The target was the CesD/SycD/LcrH family type III secretion system chaperone from Verrucomicrobia bacterium RIFCSPHIGHO2_12_FULL_41_10, or possibly one domain of it: MTTQTLTQKPASNRLSTQDDKRLLSSKIKKGMPLYRYKGLKESSMEDIYSCAYNLYTSKKYEQALNLFRGMAVYNHIDKRVWMGIGACNQILQQYNKAIAAYFYATLLDADDPLPLFYSVECHLALKNYPQALAALEVIKHILEEKPECKVSRERAEEMRGMIEQGMQENHKK

The binder was a nanobody, numbered straight along its chain, and its first parent sequence was: EVQLVESGGGLVQAGESLRLSCAASGSIFFFNSEGWYRQPPGKQREGVAAIPPFFDEEYAESVKGRFAISKANAKNTVYLQMNSLRPEDTAVYYCKVTKSITDYWGQGTQVTVSS

Backbone model:
Amino acid sequence: MTTQTLTQKPASNRLSTQDDKRLLSSKIKKGMPLYRYKGLKESSMEDIYSCAYNLYTSKKYEQALNLFRGMAVYNHIDKRVWMGIGACNQILQQYNKAIAAYFYATLLDADDPLPLFYSVECHLALKNYPQALAALEVIKHILEEKPECKVSRERAEEMRGMIEQGMQENHKK
Amino acid sequence: EVQLVESGGGLVQAGESLRLSCAASGSIFFFNSEGWYRQPPGKQREGVAAIPPFFDEEYAESVKGRFAISKANAKNTVYLQMNSLRPEDTAVYYCKVTKSITDYWGQGTQVTVSS
């Protein structure tokens, strides 16, 4: 029953007035999550994250997705929630939704190229090679400032090869 | 807050194995991004292995096939199994955990591989 307190939207939790819309916009710009405004504790958000993650590892991807999406309403600044939304959508082959979630995760931590790597995977699955290459160039830019990220640089080179191979195969068709 | 303590380093001969441990405080260790980094003598710190929370493990090419990262959620511990060690693996090894956008680093453990 712990998930229902966050996935249920009683009238008091809805953003239905202009003042509520302005408050949400201000909190997004300042990074204040809605759960703090509604008086929920950080520990409660961690417990719900753990539940969503356990659903994911149990391969209950639609249930995990629903819980992560509910959490995003209450804690929009937690990058892990957006990565969970992305991962669930990617496995469910909802690649454009996954890309959107990974983009938001990138906005929350511009120094972390990981969400963009999974965006490249989604673009490759869609055979959108120009978009895959564009995402990889952003990854390259991020990594220029991160000399210690050897694993990530090597992965980016591997993905460049995959994109190039896909472009060649597509051209032959 | 997460506090990390590495252990298991030491002096070994080339070809031998070591297992590093990174014990974490806190109940959410296994739900975060975890990784191992190393700093060879006189060089910059470099990534060695990582476990993202939703995806498979990743390795630097130089250690792929020889090193294995794993975690024991019940023990709040991340491991690095290092097999077929080479002198160039000599470094201070650090674990890192990323909780949301915050990185936590251990103090490091020395690994020395003699020829």

The structures and every gain or loss in binding described here were computed by a structure prediction model; nothing was measured at the bench.

## I28M with F29Y

In silico, the I28M, F29Y variant's affinity improved over the parent sequence. Both replacements sat in CDR1, the first binding loop. Neither I28 nor M28 had a lasting contact with the target. F29 had none either, but Y29 settled against the target's E46 and R80, two charged helix residues. Tyrosine's polar hydroxyl may have suited that pair better than plain phenylalanine, though the two replacements came together and the credit can't be divided. Nearby, F30 gained a backbone hydrogen bond to R80 and N32 came up against R80, while F31 gave up its contacts with Y49 and S50. Both replacements were carried into the new parent sequence.

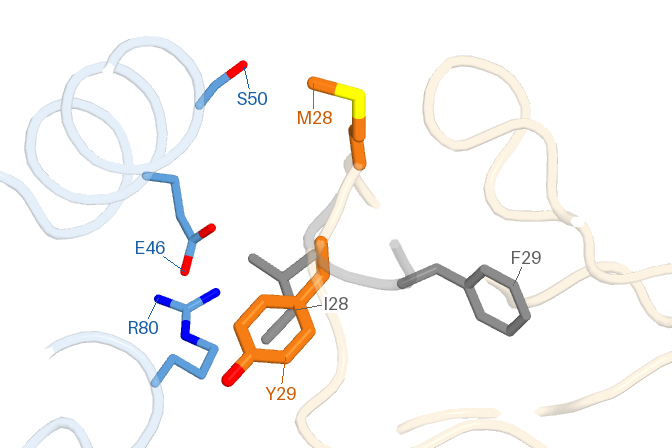
I28M and F29Y, with the old side chains in gray, the new ones in orange and the target's E46, S50 and R80 in blue; the old binder is laid onto the new pose. These views use one predicted model apiece and draw its polar contacts as dashes; some don't hold up in repeat predictions, and the text doesn't count them.

## F54Y

Predicted affinity for the F54Y variant went down, and by a wide margin. In the parent, F54 in CDR2 was buried among the target's Y49, Y53, Y56, F68, M83, G84 and A87, and its backbone hydrogen-bonded to Y56. The model could not place Y54 reliably, so there are no new contacts to compare. The likely problem was the added hydroxyl, a polar group brought to a mostly greasy pocket. F54 stayed.

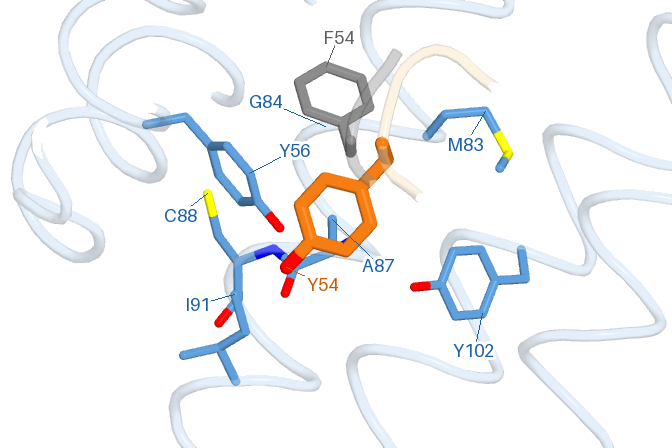
F54Y, with the variant laid onto the earlier design's pose, beside target residues Y56, M83, G84, A87, C88, I91 and Y102.

## Y59A

Here is the call for Y59A: predicted binding was down, and far down. Y59, at the end of CDR2, had only grazed the target's V151 and E154, and A59 still grazed V151. Further along the loop, F55 lost its contacts with M83 and Y102. Those changes look too small to account for such a large drop. Losing a big aromatic side chain may have disturbed the loop itself, but the contacts can't show that. The parent kept Y59.

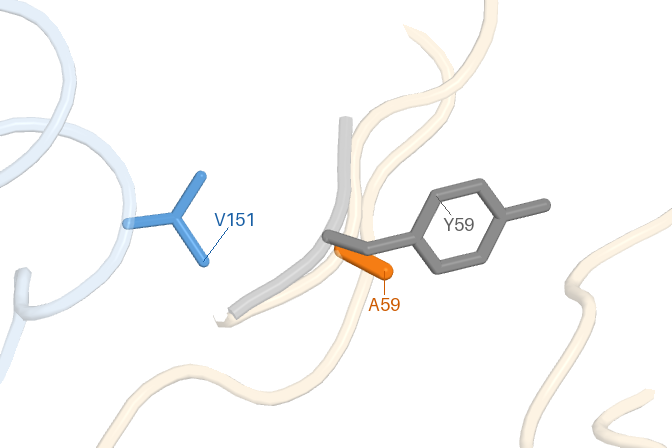
Y59A beside target residue V151.

## F55L

Once F55L was adopted, the binder was predicted to hold the target more loosely. F55, also in CDR2, had touched the target's M83, A87, Y102 and Y118. L55 kept only Y118, and the neighboring P53 lost its backbone hydrogen bond to Y53. Leucine is greasy too, but it is smaller and has no ring, which probably left this patch less well filled. F55 remained in the parent sequence.

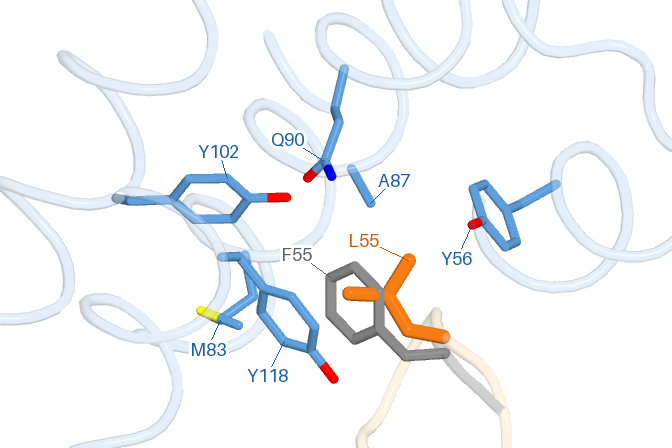
F55L beside target residues Y56, M83, A87, Q90, Y102 and Y118.

## Y29R

The Y29R variant was predicted to show much weaker binding than the parent sequence. This replacement returned to CDR1, where Y29 leaned on the target's E46 and R80. R29 kept no steady contact with either, and A60, in the framework, came away from K150. An acid like E46 might seem to invite an arginine, but R80 is positive as well, and that repulsion may have told against it. Y29 was retained.

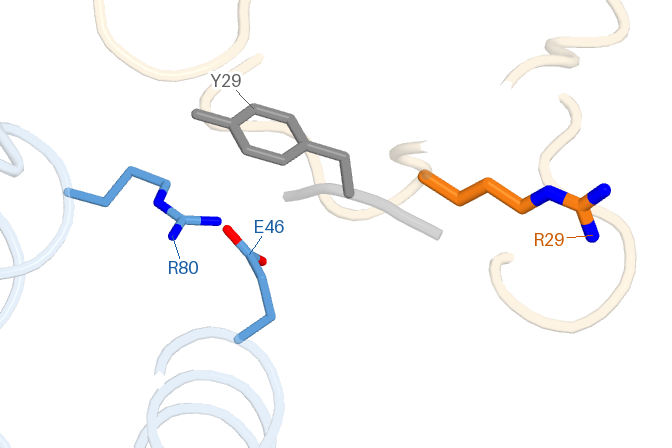
Y29R beside target residues E46 and R80.

## F30V

On the matter of F30V, predicted binding suffered badly. One position along CDR1, F30 had pressed against the target's Y49, S50 and Y53, with a backbone hydrogen bond to R80. V30 kept the backbone bond but lost all three side-chain contacts, and A60 again lost K150. Valine was probably too short to cover the surface that the phenylalanine ring had covered. F30 stayed in place.

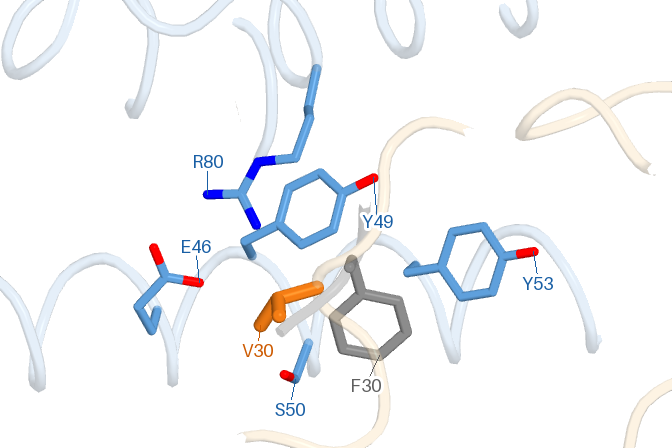
F30V beside target residues E46, Y49, S50, Y53 and R80.

## I101E

In silico, the I101E variant's affinity declined steeply relative to the parent sequence. I101, in CDR3, had rested against D109 in one of the target's loops. The model offered no dependable position for E101. Glutamate and aspartate are both negatively charged, so repulsion is a reasonable suspect. I101 was kept.

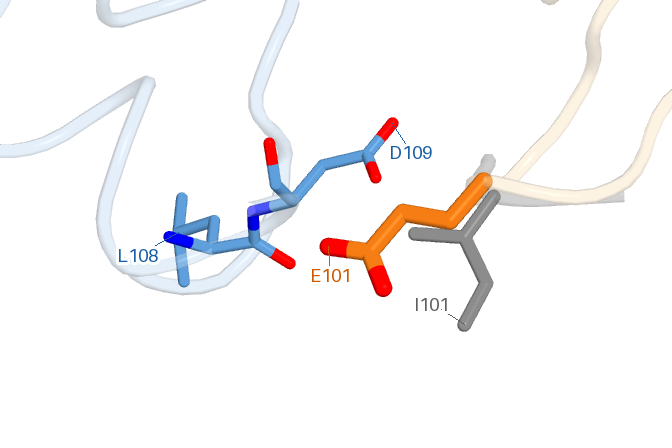
I101E, with the variant laid onto the earlier design's pose, beside target residues L108 and D109.

## Y29T

Predicted affinity for the Y29T variant went down, though not as far as for Y29R. T29 has a hydroxyl, as tyrosine does, but it made no steady contact with the target's E46 or R80. P53 also lost its backbone hydrogen bond to Y53. The hydroxyl alone was apparently not enough without the large ring to carry it across. Y29 held its place.

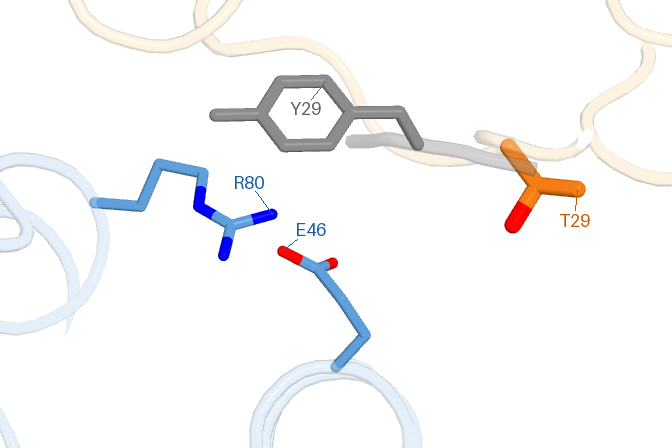
Y29T beside target residues E46 and R80.

## F54I with F55W

Here is the call for F54I with F55W: predicted binding was down by a large margin. These neighbors in CDR2 had divided the greasy surface between them, F54 among Y49, Y53, Y56, F68, M83, G84 and A87, and F55 against M83, A87, Y102 and Y118. Neither I54 nor W55 could be placed with confidence. The pair changed the size of both side chains at once, which may have spoiled the fit, but nothing here separates one replacement from the other. Both phenylalanines stayed.

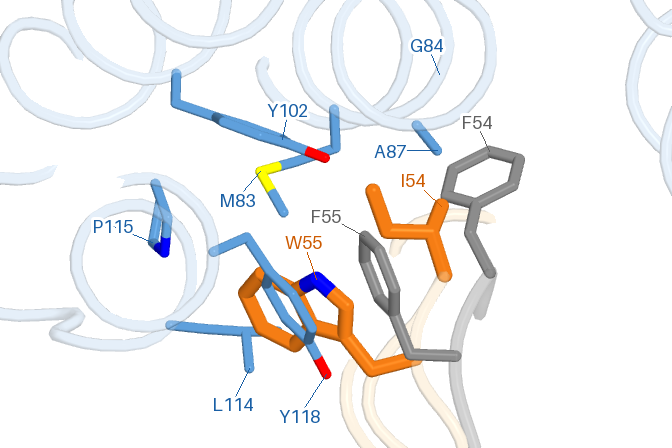
F54I and F55W, with the variant laid onto the earlier design's pose, beside target residues M83, G84, A87, Y102, L114, P115 and Y118.

## E58R

Once E58R was adopted, the binder was predicted to hold the target more tightly. That is a puzzle, because E58 in CDR2 had formed a salt bridge with the target's R155. R58 still lay against R155, now with two positive charges close together. F55 picked up Q90 but lost M83 and Y102. The listed contacts do not explain the gain, and on charge alone one would have guessed the reverse. R58 was carried forward, so the parent sequence now held M28, Y29 and R58.

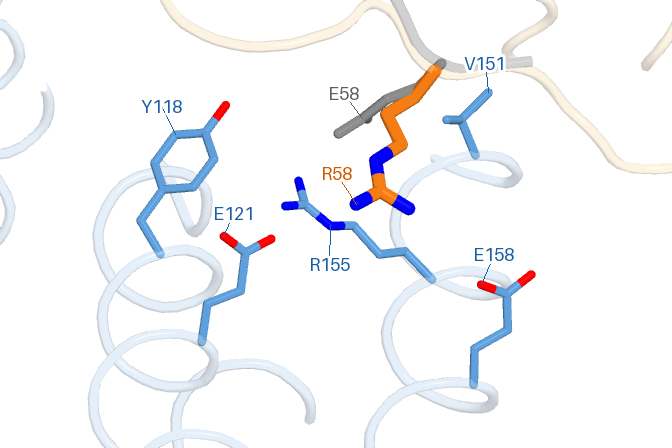
E58R beside target residues Y118, E121, V151, R155 and E158.

## P52Y

The P52Y variant was predicted to show far weaker binding than the parent sequence. P52, in CDR2, had made only light contact with the target's L114 and Y118. Y52 sat more firmly on L114, and F55 regained M83 and Y102. Over in CDR1, however, Y29 lost E46 and R80, and N32 lost K79. The bulkier side chain may have bought its local contacts by shifting the first loop. P52 stayed.

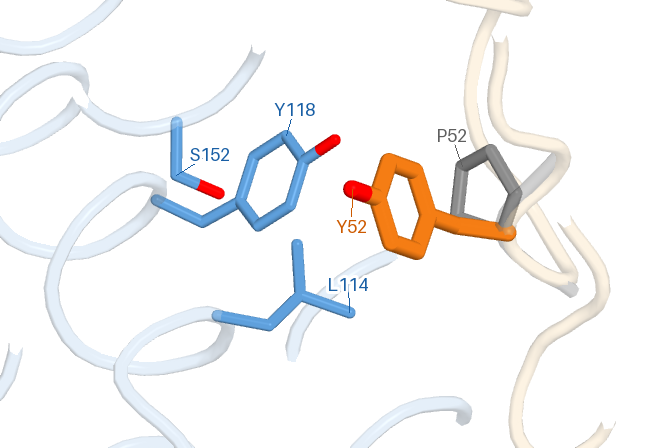
P52Y beside target residues L114, Y118 and S152.

## F30G with F54L

On the matter of F30G with F54L, predicted binding suffered heavily. In the parent, F30 touched Y49, S50 and Y53 and made backbone hydrogen bonds to E46 and R80. F54 filled the pocket formed by Y53, Y56, F68, M83, G84 and A87, with a backbone bond to Y118. Neither new residue could be placed reliably. Two aromatic rings had gone at once, a likely cost, but this variant can't say which one mattered more. The parent was unchanged.

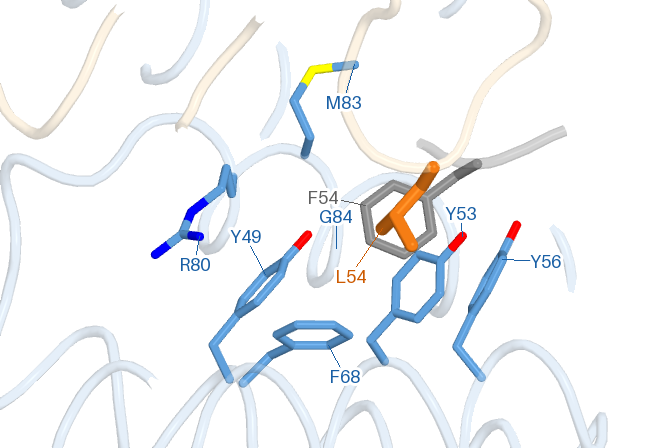
F54L beside target residues Y49, Y53, Y56, F68, R80, M83 and G84.

## N32W

In silico, the N32W variant's affinity declined relative to the parent sequence. Yet this CDR1 position gained contacts: N32 had touched the target's K79 and R80, while W32 touched both, added M83 and L114, and hydrogen-bonded to D112. The losses were next door, where Y29 let go of E46 and R80, and F30 let go of Y49. Tryptophan's bulk probably pushed its neighbors off their places. N32 was kept.

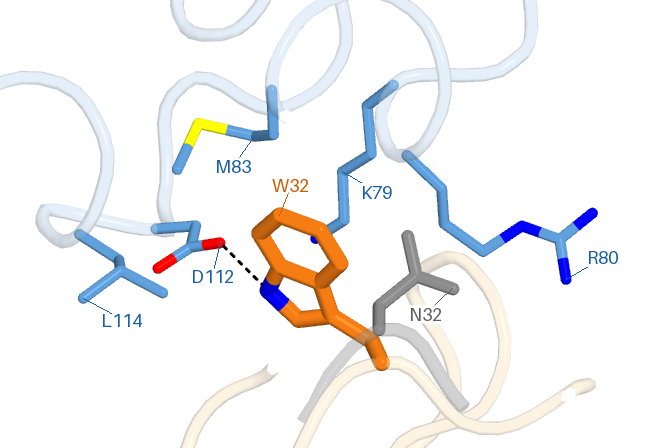
N32W beside target residues K79, R80, M83, D112 and L114.

## Y29N

Predicted affinity for the Y29N variant went down. N29 only skimmed the target's Y49, S50 and R80, where Y29 had sat firmly against E46 and R80. P52 gained L114, but N32 lost K79. Asparagine is polar but small and has no ring, so it probably covered too little of this surface. Y29 stayed once more.

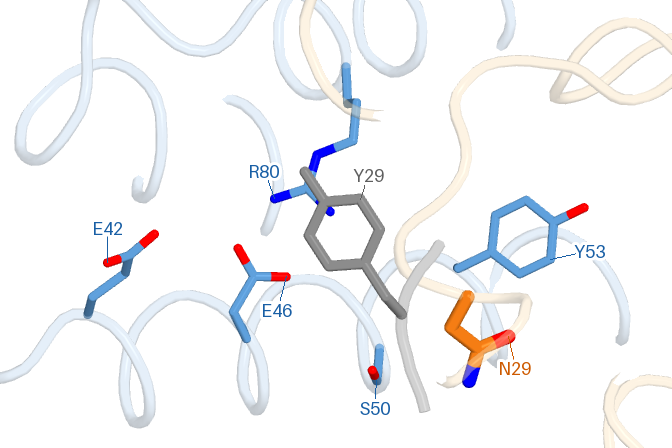
Y29N beside target residues E42, E46, S50, Y53 and R80.

## R58W

Here is the call for R58W: predicted binding was down, and sharply. W58 left the target's R155 and touched V151 instead. F55 gained a backbone hydrogen bond to Y56, but in CDR1, Y29 lost E46 and R80, and F30 lost Y53. A large, mostly greasy ring may simply have been a poor match for a charged neighborhood. R58 was retained.

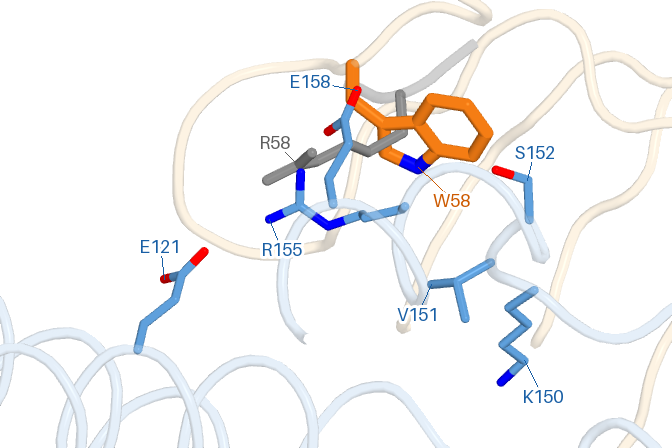
R58W beside target residues E121, K150, V151, S152, R155 and E158.

## What this target wants

The best design overall was therefore the parent sequence carrying I28M, F29Y and E58R, predicted to bind far better than the starting nanobody: EVQLVESGGGLVQAGESLRLSCAASGSMYFFNSEGWYRQPPGKQREGVAAIPPFFDERYAESVKGRFAISKANAKNTVYLQMNSLRPEDTAVYYCKVTKSITDYWGQGTQVTVSS

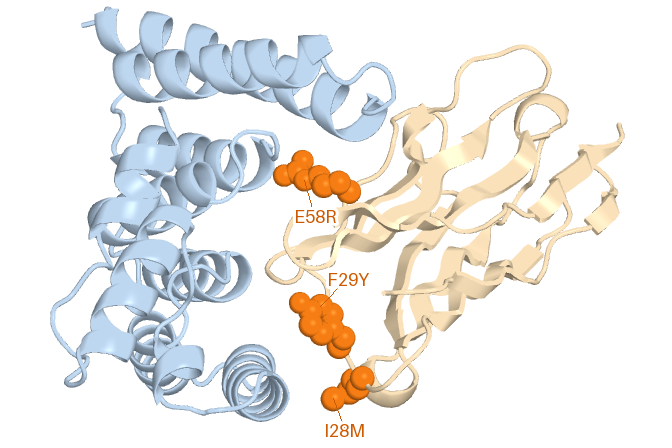
The whole final complex, with the target in pale blue, the binder in pale orange and the side chains that differ from the start shown as orange spheres.

The predictions favor phenylalanine at the center of this interface. F54 filled a pocket of greasy and aromatic target residues, and even one added hydroxyl was computed to be costly there. F55 beat leucine beside it, and F30 beat valine against Y49, S50 and Y53. Isoleucine at 54, tryptophan at 55, glycine at 30 and leucine at 54 were tried only in pairs, so their separate costs remain unknown.

At 29, facing E46 and R80, the predictions favor tyrosine over arginine, threonine and asparagine. Its edge over phenylalanine is less certain, since I28M arrived with it. At 32 and 52, asparagine and proline did better than large aromatic rings, which gained contacts of their own while neighbors lost theirs. Y59 was worth keeping, though its contacts don't show why.

Around the edge, charge needs care. Arginine at 58 was favored over glutamate, for reasons the contacts leave open, and tryptophan there did badly. At 101, near D109, greasy isoleucine was favored over a negative charge. The framework contacts with P147, E148 and K150, including the salt bridges from the binder's R45 and E46, were never varied, so the sensible course is to leave them alone.